A minibinder against a DUF2750 domain-containing protein

The surface that our binder covered was a patch of strands, loops and helices on a DUF2750 domain-containing protein from Thalassospira, where tryptophans and aliphatic side chains lay among threonines and acidic residues.

Here is the target: MTNSHQNTTPRDIRYQYFIENVIAWEGVWALYNNGWLICPGEGEQRFCPFFASRDHAMAWNESAQTGYIPTAITLIELTENLLPDLARHQIEPGISPTGDDGPILPGHDPLHHDLIAALKRSIAGSAS

And here is the 75-residue minibinder we began with: SREELLAYFRRFISSFRRLAPGRPIPEDNPEEAGEVVEEAIRERIEQYASQPQKLEFYRGLLERFLELYRRLFGQ

Predicted complex (target, then binder):
Amino acid sequence: MTNSHQNTTPRDIRYQYFIENVIAWEGVWALYNNGWLICPGEGEQRFCPFFASRDHAMAWNESAQTGYIPTAITLIELTENLLPDLARHQIEPGISPTGDDGPILPGHDPLHHDLIAALKRSIAGSAS
Amino acid sequence: SREELLAYFRRFISSFRRLAPGRPIPEDNPEEAGEVVEEAIRERIEQYASQPQKLEFYRGLLERFLELYRRLFGQ
Repeated sequence: MTNSHQNTTPRDIRYQYFIENVIAWEGVWALYNNGWLICPGEGEQRFCPFFASRDHAMAWNESAQTGYIPTAITLIELTENLLPDLARHQIEPGISPTGDDGPILPGHDPLHHDLIAALKRSIAGSAS
Repeated sequence: SREELLAYFRRFISSFRRLAPGRPIPEDNPEEAGEVVEEAIRERIEQYASQPQKLEFYRGLLERFLELYRRLFGQ
């Protein structure tokens, strides 16, 4: 046993920022053009990018020059519809890619768990 | 197809159930359900008028909503 959450990497910070912002906005941004953008990852892996803000989605999209449009997605839409669909097609959720750094790839179930856990913390902390 | 668009719309408006907790969304009348959801989104836009990123998010949801609603129930 360690008290080791002490080596928080820049990618861990980026992921936690995403989780916190998803709860604050009650949703995420993705890229849409007659379907959600699917990108090649390492090897044969594919991912669908998600962003905490429209500006991040726009900036990454301009770098990729894909013609896709930043599109707001509710938290429930993400967790109940899109994540299960991505899992069915073996496409990873790719969190907060940047121009210089690839997406964070938490996996479908861990991402879902982290979102639900963060939502529960937010509800418990809110005035009713 | 219109059937597919309607199914997509039902899932979309159902995803707002946390945003309008005091108002049940009529499941058997998607046009009326859409009106409840639109009101909930617009209330959030007013609520977050001074928080630019939240405002931008809910305006994005409103844009999606209005386009779907127009295609299903408008001209």

Every structure and every change in binding that I describe was predicted by computation, and none was observed. Each variant was made from the best design so far, which I'll call the incumbent.

We began with L61Q, in the binder's third helix, where leucine rested against the target's Ala72 and Thr74. With this modification, predicted affinity fell sharply. The variant could not be placed on the target with confidence, possibly because a polar amide suited this close-packed spot poorly.

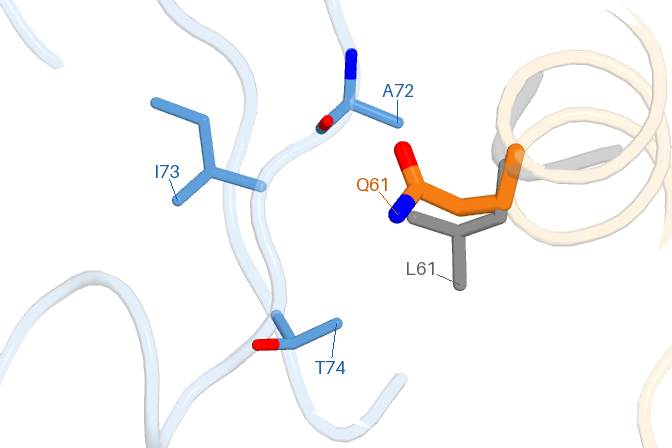
L61Q is laid onto the earlier pose near target Ala72, Ile73 and Thr74, with the old side chain gray, the new one orange and the target residues blue. Each close-up shows one of several predicted models, with close polar atoms joined by dashes; only those that persist from model to model count as bonds in the text.

A20R replaced a loop alanine that had no steady contact with the target. Once it was made, the binder was predicted to grip more tightly, and this variant became the incumbent. The arginine found no lasting partner either, so the contacts did not explain the gain.

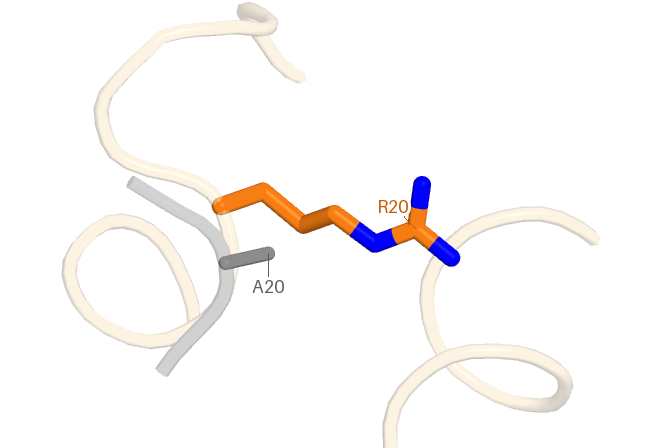
A20R is shown with no target residue near enough to draw.

Next came S15Y with F57N. In the first helix, Ser15 hydrogen-bonded to target Thr74 and touched Ile76 and Glu77; in the third, Phe57 lay against target Glu26, Gly27, Trp29, Ala72 and Ile73. Computed affinity afterward stood far below the incumbent's. The binder shifted, its tyrosine touching only Ile76 and its asparagine meeting Trp25 and hydrogen-bonding to Trp29. Crowding a small site, emptying a large one, or both could have been responsible.

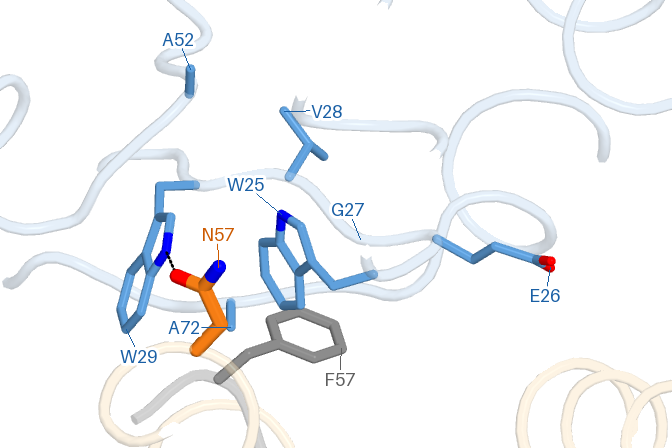
F57N is shown among target residues including Trp25, Glu26, Trp29 and Ala72.

F12K and R64K changed a first-helix phenylalanine that grazed target Glu77 and a third-helix arginine that touched target Trp36 and Thr71, hydrogen-bonded to the Ala72 backbone and formed a salt bridge with Glu77. Through this pair, modelled affinity dropped steeply. Binder Lys12 took over the salt bridge, but Lys64 kept only Thr71. I suspect that lysine could not replace arginine's branched tip, which can engage several partners at once.

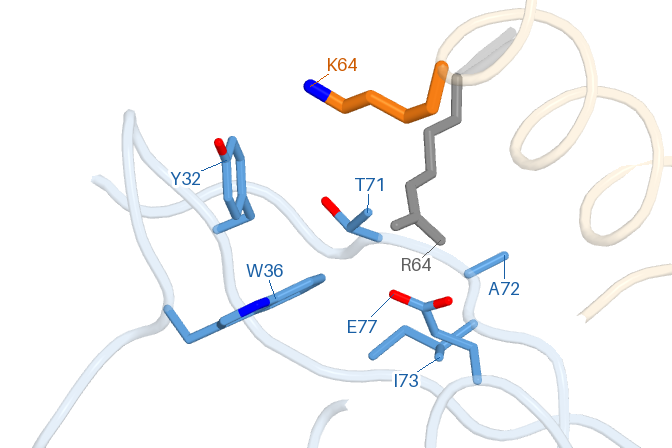
R64K is shown near target Trp36, Thr71, Ala72 and Glu77.

P21T and G22L altered neighboring loop residues, neither in steady contact with the target. With both made, the binder was expected to hold on more tightly, and both were carried forward. The new residues also stayed off the target. Replacing proline and glycine changes the shapes a backbone can adopt, so the effect may have been on the loop itself.

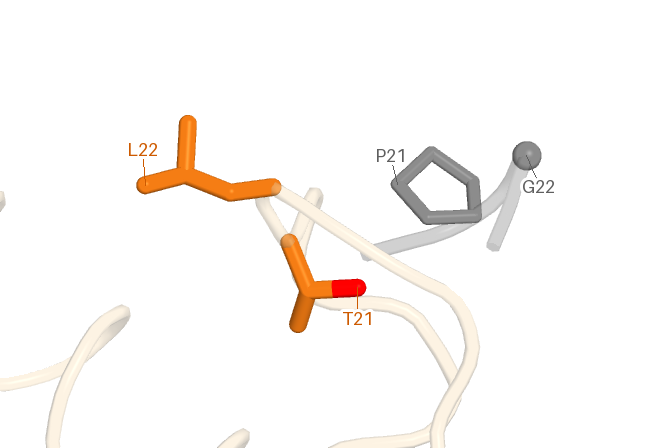
P21T and G22L are shown with the old binder laid onto the new pose and no target residue nearby.

S15D and K54L involved the serine bonded to target Thr74 and a third-helix lysine that leaned on target Trp25 and paired with Glu26. Predicted affinity ended up far below the incumbent's, and no reliable pose emerged. Adding a negative charge and removing a positive one probably sat badly with this acidic surface.

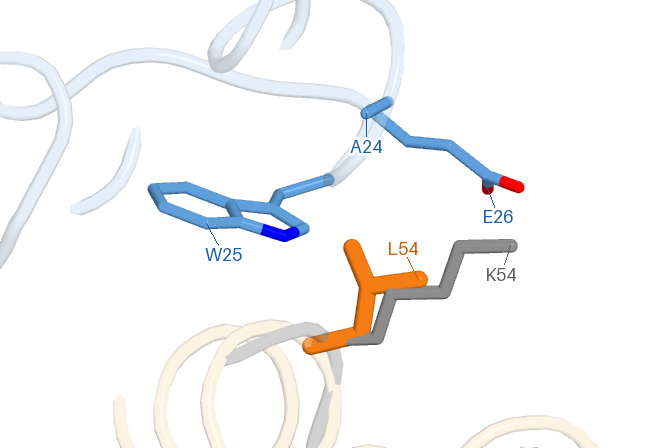
K54L is laid onto the earlier pose beside target Ala24, Trp25 and Glu26.

Then came Y48F with E56D. The second helix's Tyr48 hydrogen-bonded to target Glu26, while the third helix's Glu56 touched target Trp29 and Arg54, close to the like charge of Asp55. So modified, the binder lost a great deal of computed affinity. Phe48 lacked the hydroxyl for that bond, and binder Lys54 lost its bridge to Glu26 too. The shorter Asp56 gave up Trp29 without escaping Asp55. Either substitution could have done the damage.

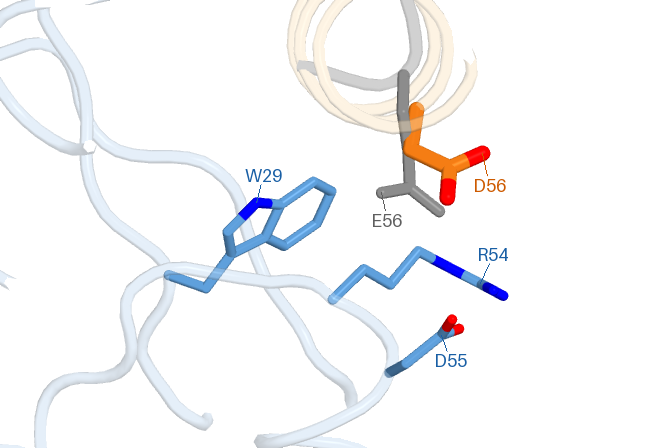
E56D is shown with target Trp29, Arg54 and Asp55.

P26F replaced a binder loop proline with no regular target partner. Once it was made, the predicted grip was looser than the incumbent's. The phenylalanine gained no partner, but binder Arg20 took over target Ile76 and Glu80 from Arg17, which suggested an unhelpful rearrangement of the loop.

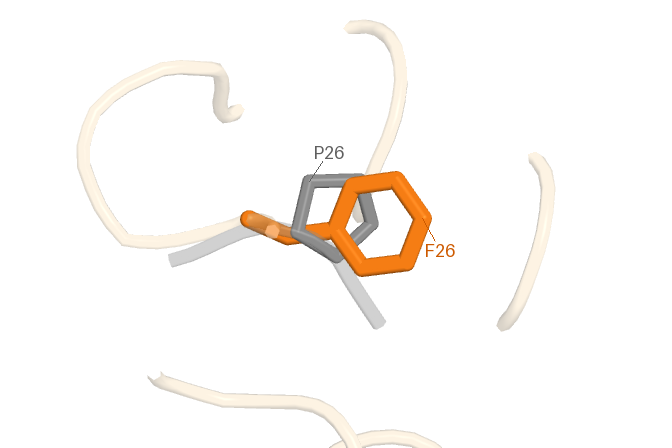
P26F is shown with no target residue in drawing range.

F16L and F57W changed the first-helix phenylalanine on target Thr74 and the one lying across the target's Trp29 and Ala72 patch. Modelled affinity afterward stood below the incumbent's. Leu16 still touched Thr74, and Trp57 even added Thr74 and a hydrogen bond to the target's Val28 backbone. But binder Lys54 and Leu61 lost packing, so the larger ring may have displaced its neighbors.

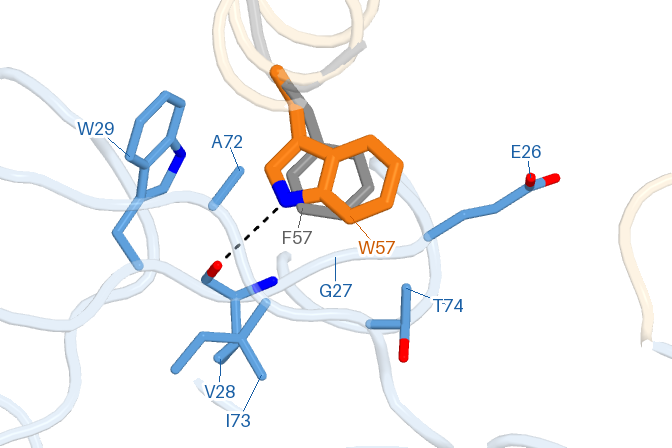
F57W is shown among target residues including Val28, Trp29, Ala72 and Thr74.

Y48F and R64K then returned together, at the tyrosine bonded to target Glu26 and the arginine spanning target Thr71, Ala72 and Glu77. With these substitutions, expected affinity fell a long way. Binder Phe48 and Lys54 were both out of touch with Glu26, and Lys64 again kept only Thr71. Neither substitution was tested alone, but the recurring losses suggested that these polar links mattered.

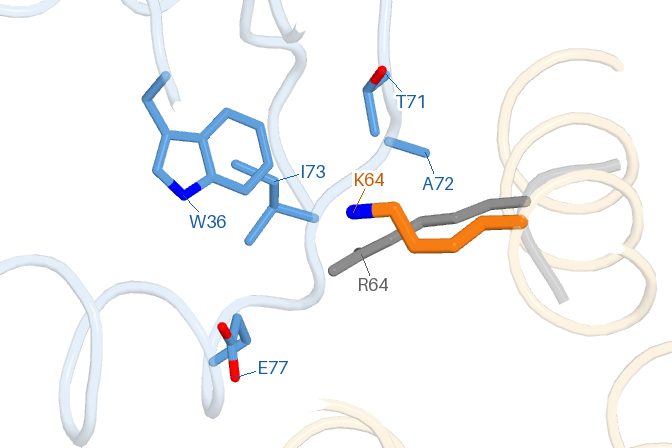
R64K is shown beside target Thr71, Ala72, Ile73 and Glu77.

Q53Y replaced a third-helix glutamine resting on target Trp25. Once it was in place, the binder was predicted to grip more tightly, and we had a new incumbent. The tyrosine kept Trp25 and also reached target Ser53, perhaps because its ring offered a broader face for packing.

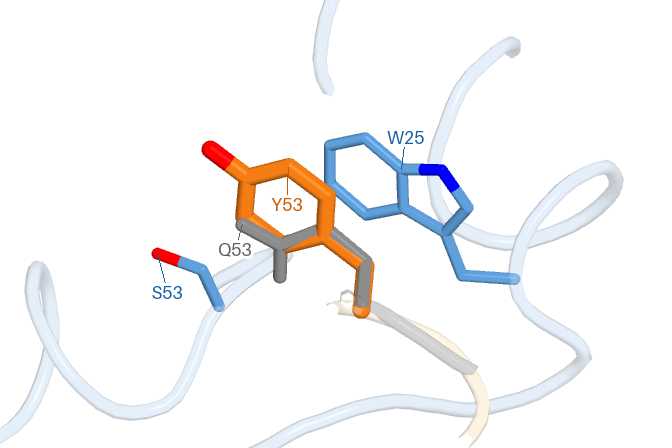
Q53Y is shown with target Trp25 and Ser53.

L55T changed a third-helix leucine that made no sustained target contact. Computed affinity after it stood far below the incumbent's, and the binder's placement became uncertain. Threonine is smaller, more polar and less comfortable in a helix, so it may have unsettled the binder's own fold.

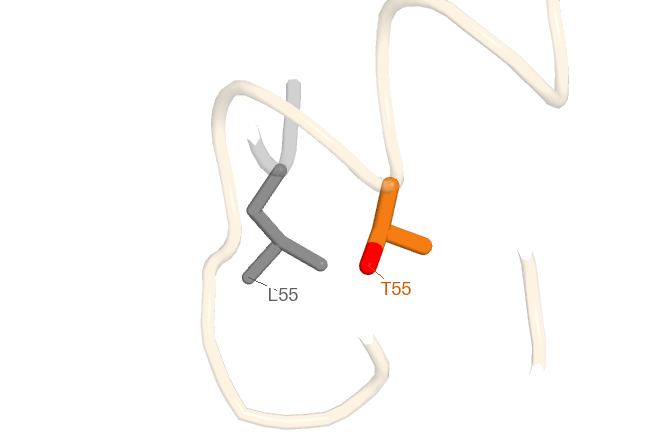
L55T is shown with no target residue close enough to include.

F16V and E43R replaced the phenylalanine on target Thr74 and a second-helix glutamate with no steady target partner. Through this pair, predicted affinity rose, and both were kept. Val16 only brushed Thr74, and Arg43 stayed off the target. Elsewhere, binder Ser15 gained a backbone hydrogen bond to Thr74, Arg44 a salt bridge to Glu26, and Tyr48 packing against that same glutamate, although Arg11 lost its contacts. The smaller side chain may have let the helix settle, or the charge reversal may have suited the acidic target.

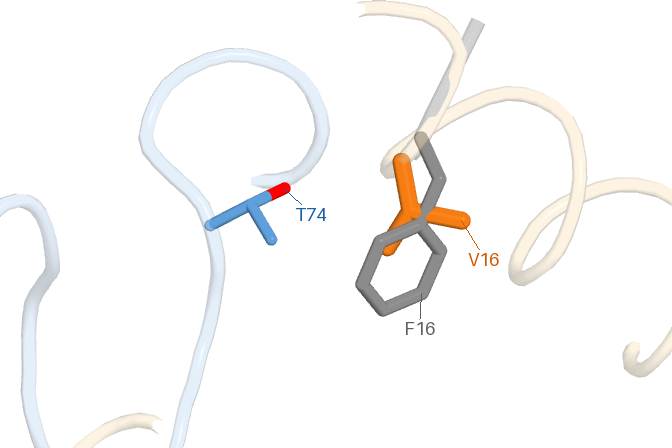
F16V is shown next to target Thr74.

R17K changed a loop arginine that lay on target Ile76 and paired with Glu80. Once it was made, the modelled grip was looser than the incumbent's. Lysine kept Ile76 but lost the salt bridge, so reach and geometry seemed to count as well as charge.

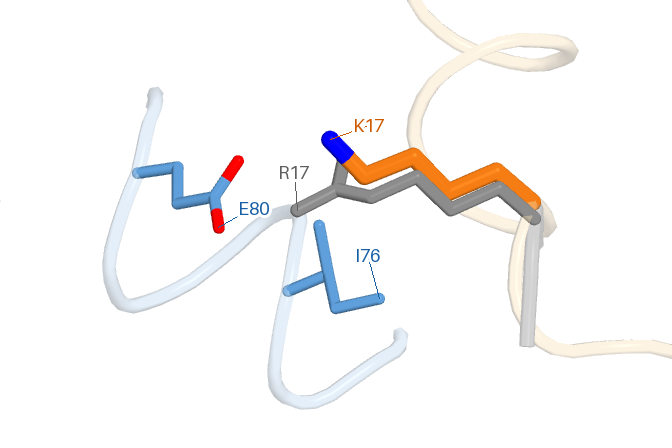
R17K is shown with target Ile76 and Glu80.

V37E and R64Q altered a second-helix valine without steady target contact and the arginine bonded to target Ala72 and Glu77. Expected affinity came out far below the incumbent's, with no trustworthy pose. Glutamine cannot form a salt bridge, and the new glutamate might also have disturbed the binder's fold.

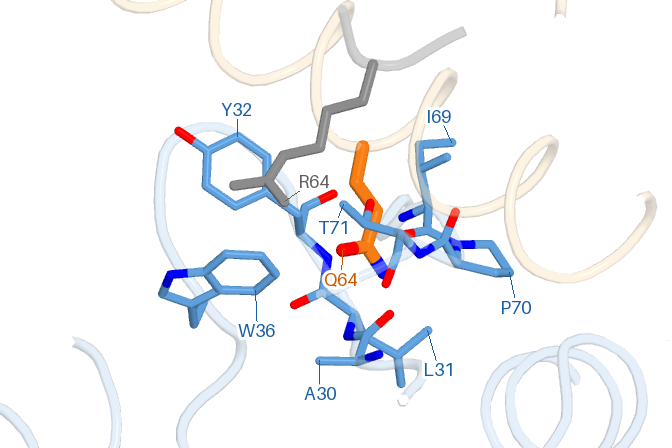
R64Q is laid onto the earlier pose near target residues including Tyr32, Trp36 and Thr71.

E27D and Y53Q shortened a loop glutamate that stayed off the target and reverted the tyrosine touching target Trp25 and Ser53. With the binder so modified, predicted affinity held about steady, and the incumbent stayed. Gln53 kept only Trp25, while binder Leu61 picked up Ala72. Either the tyrosine mattered little in this background, or E27D offset its loss.

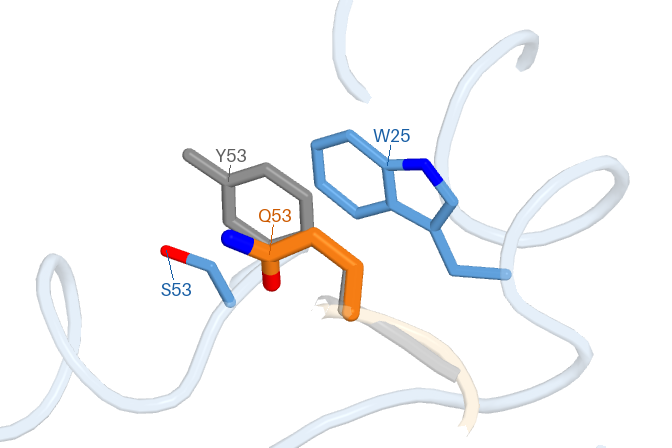
Y53Q is shown beside target Trp25 and Ser53.

The best design overall therefore carried F16V, A20R, P21T, G22L, E43R and Q53Y. It was predicted to bind far better than the starting design, with a confidently modelled interface.

Here is its sequence: SREELLAYFRRFISSVRRLRTLRPIPEDNPEEAGEVVEEAIRRRIEQYASQPYKLEFYRGLLERFLELYRRLFGQ

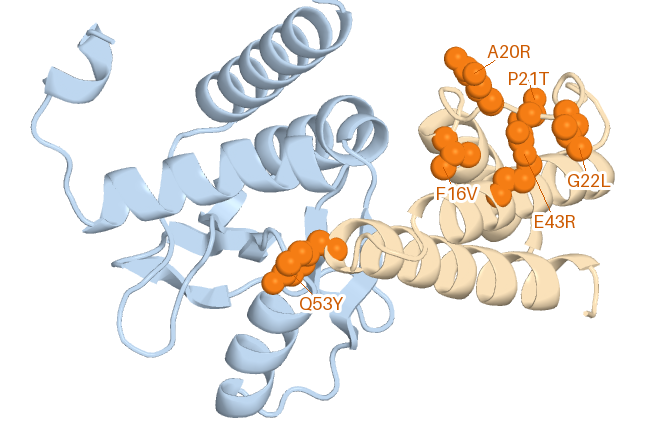
The final complex is shown with the target pale blue, the binder pale orange and the side chains that differ from the start as orange spheres.

So what did this target want? The predictions favored a nonpolar center, with binder Phe57 against target Trp29, Ala72 and Ile73, and binder Leu61 against Thr74. Around it they favored a small serine at binder position 15 and arginines at 17 and 64, reaching target Glu80 and Glu77. Target Glu26 was met by the positive charges of binder Arg44 and Lys54 and by hydrogen bonds from Tyr48 and Tyr58. Tyrosine at binder position 53 helped, though it did not appear essential.

The predictions argued against lysine in place of those arginines and against polar replacements for Leu61 or Leu55. Less directly, since the evidence came from paired substitutions, they argued against resizing Phe57, removing the Tyr48 hydroxyl or making the binder more acidic. They favored leaving those anchors intact and seeking gains at the edge of the interface and in the loop beyond it.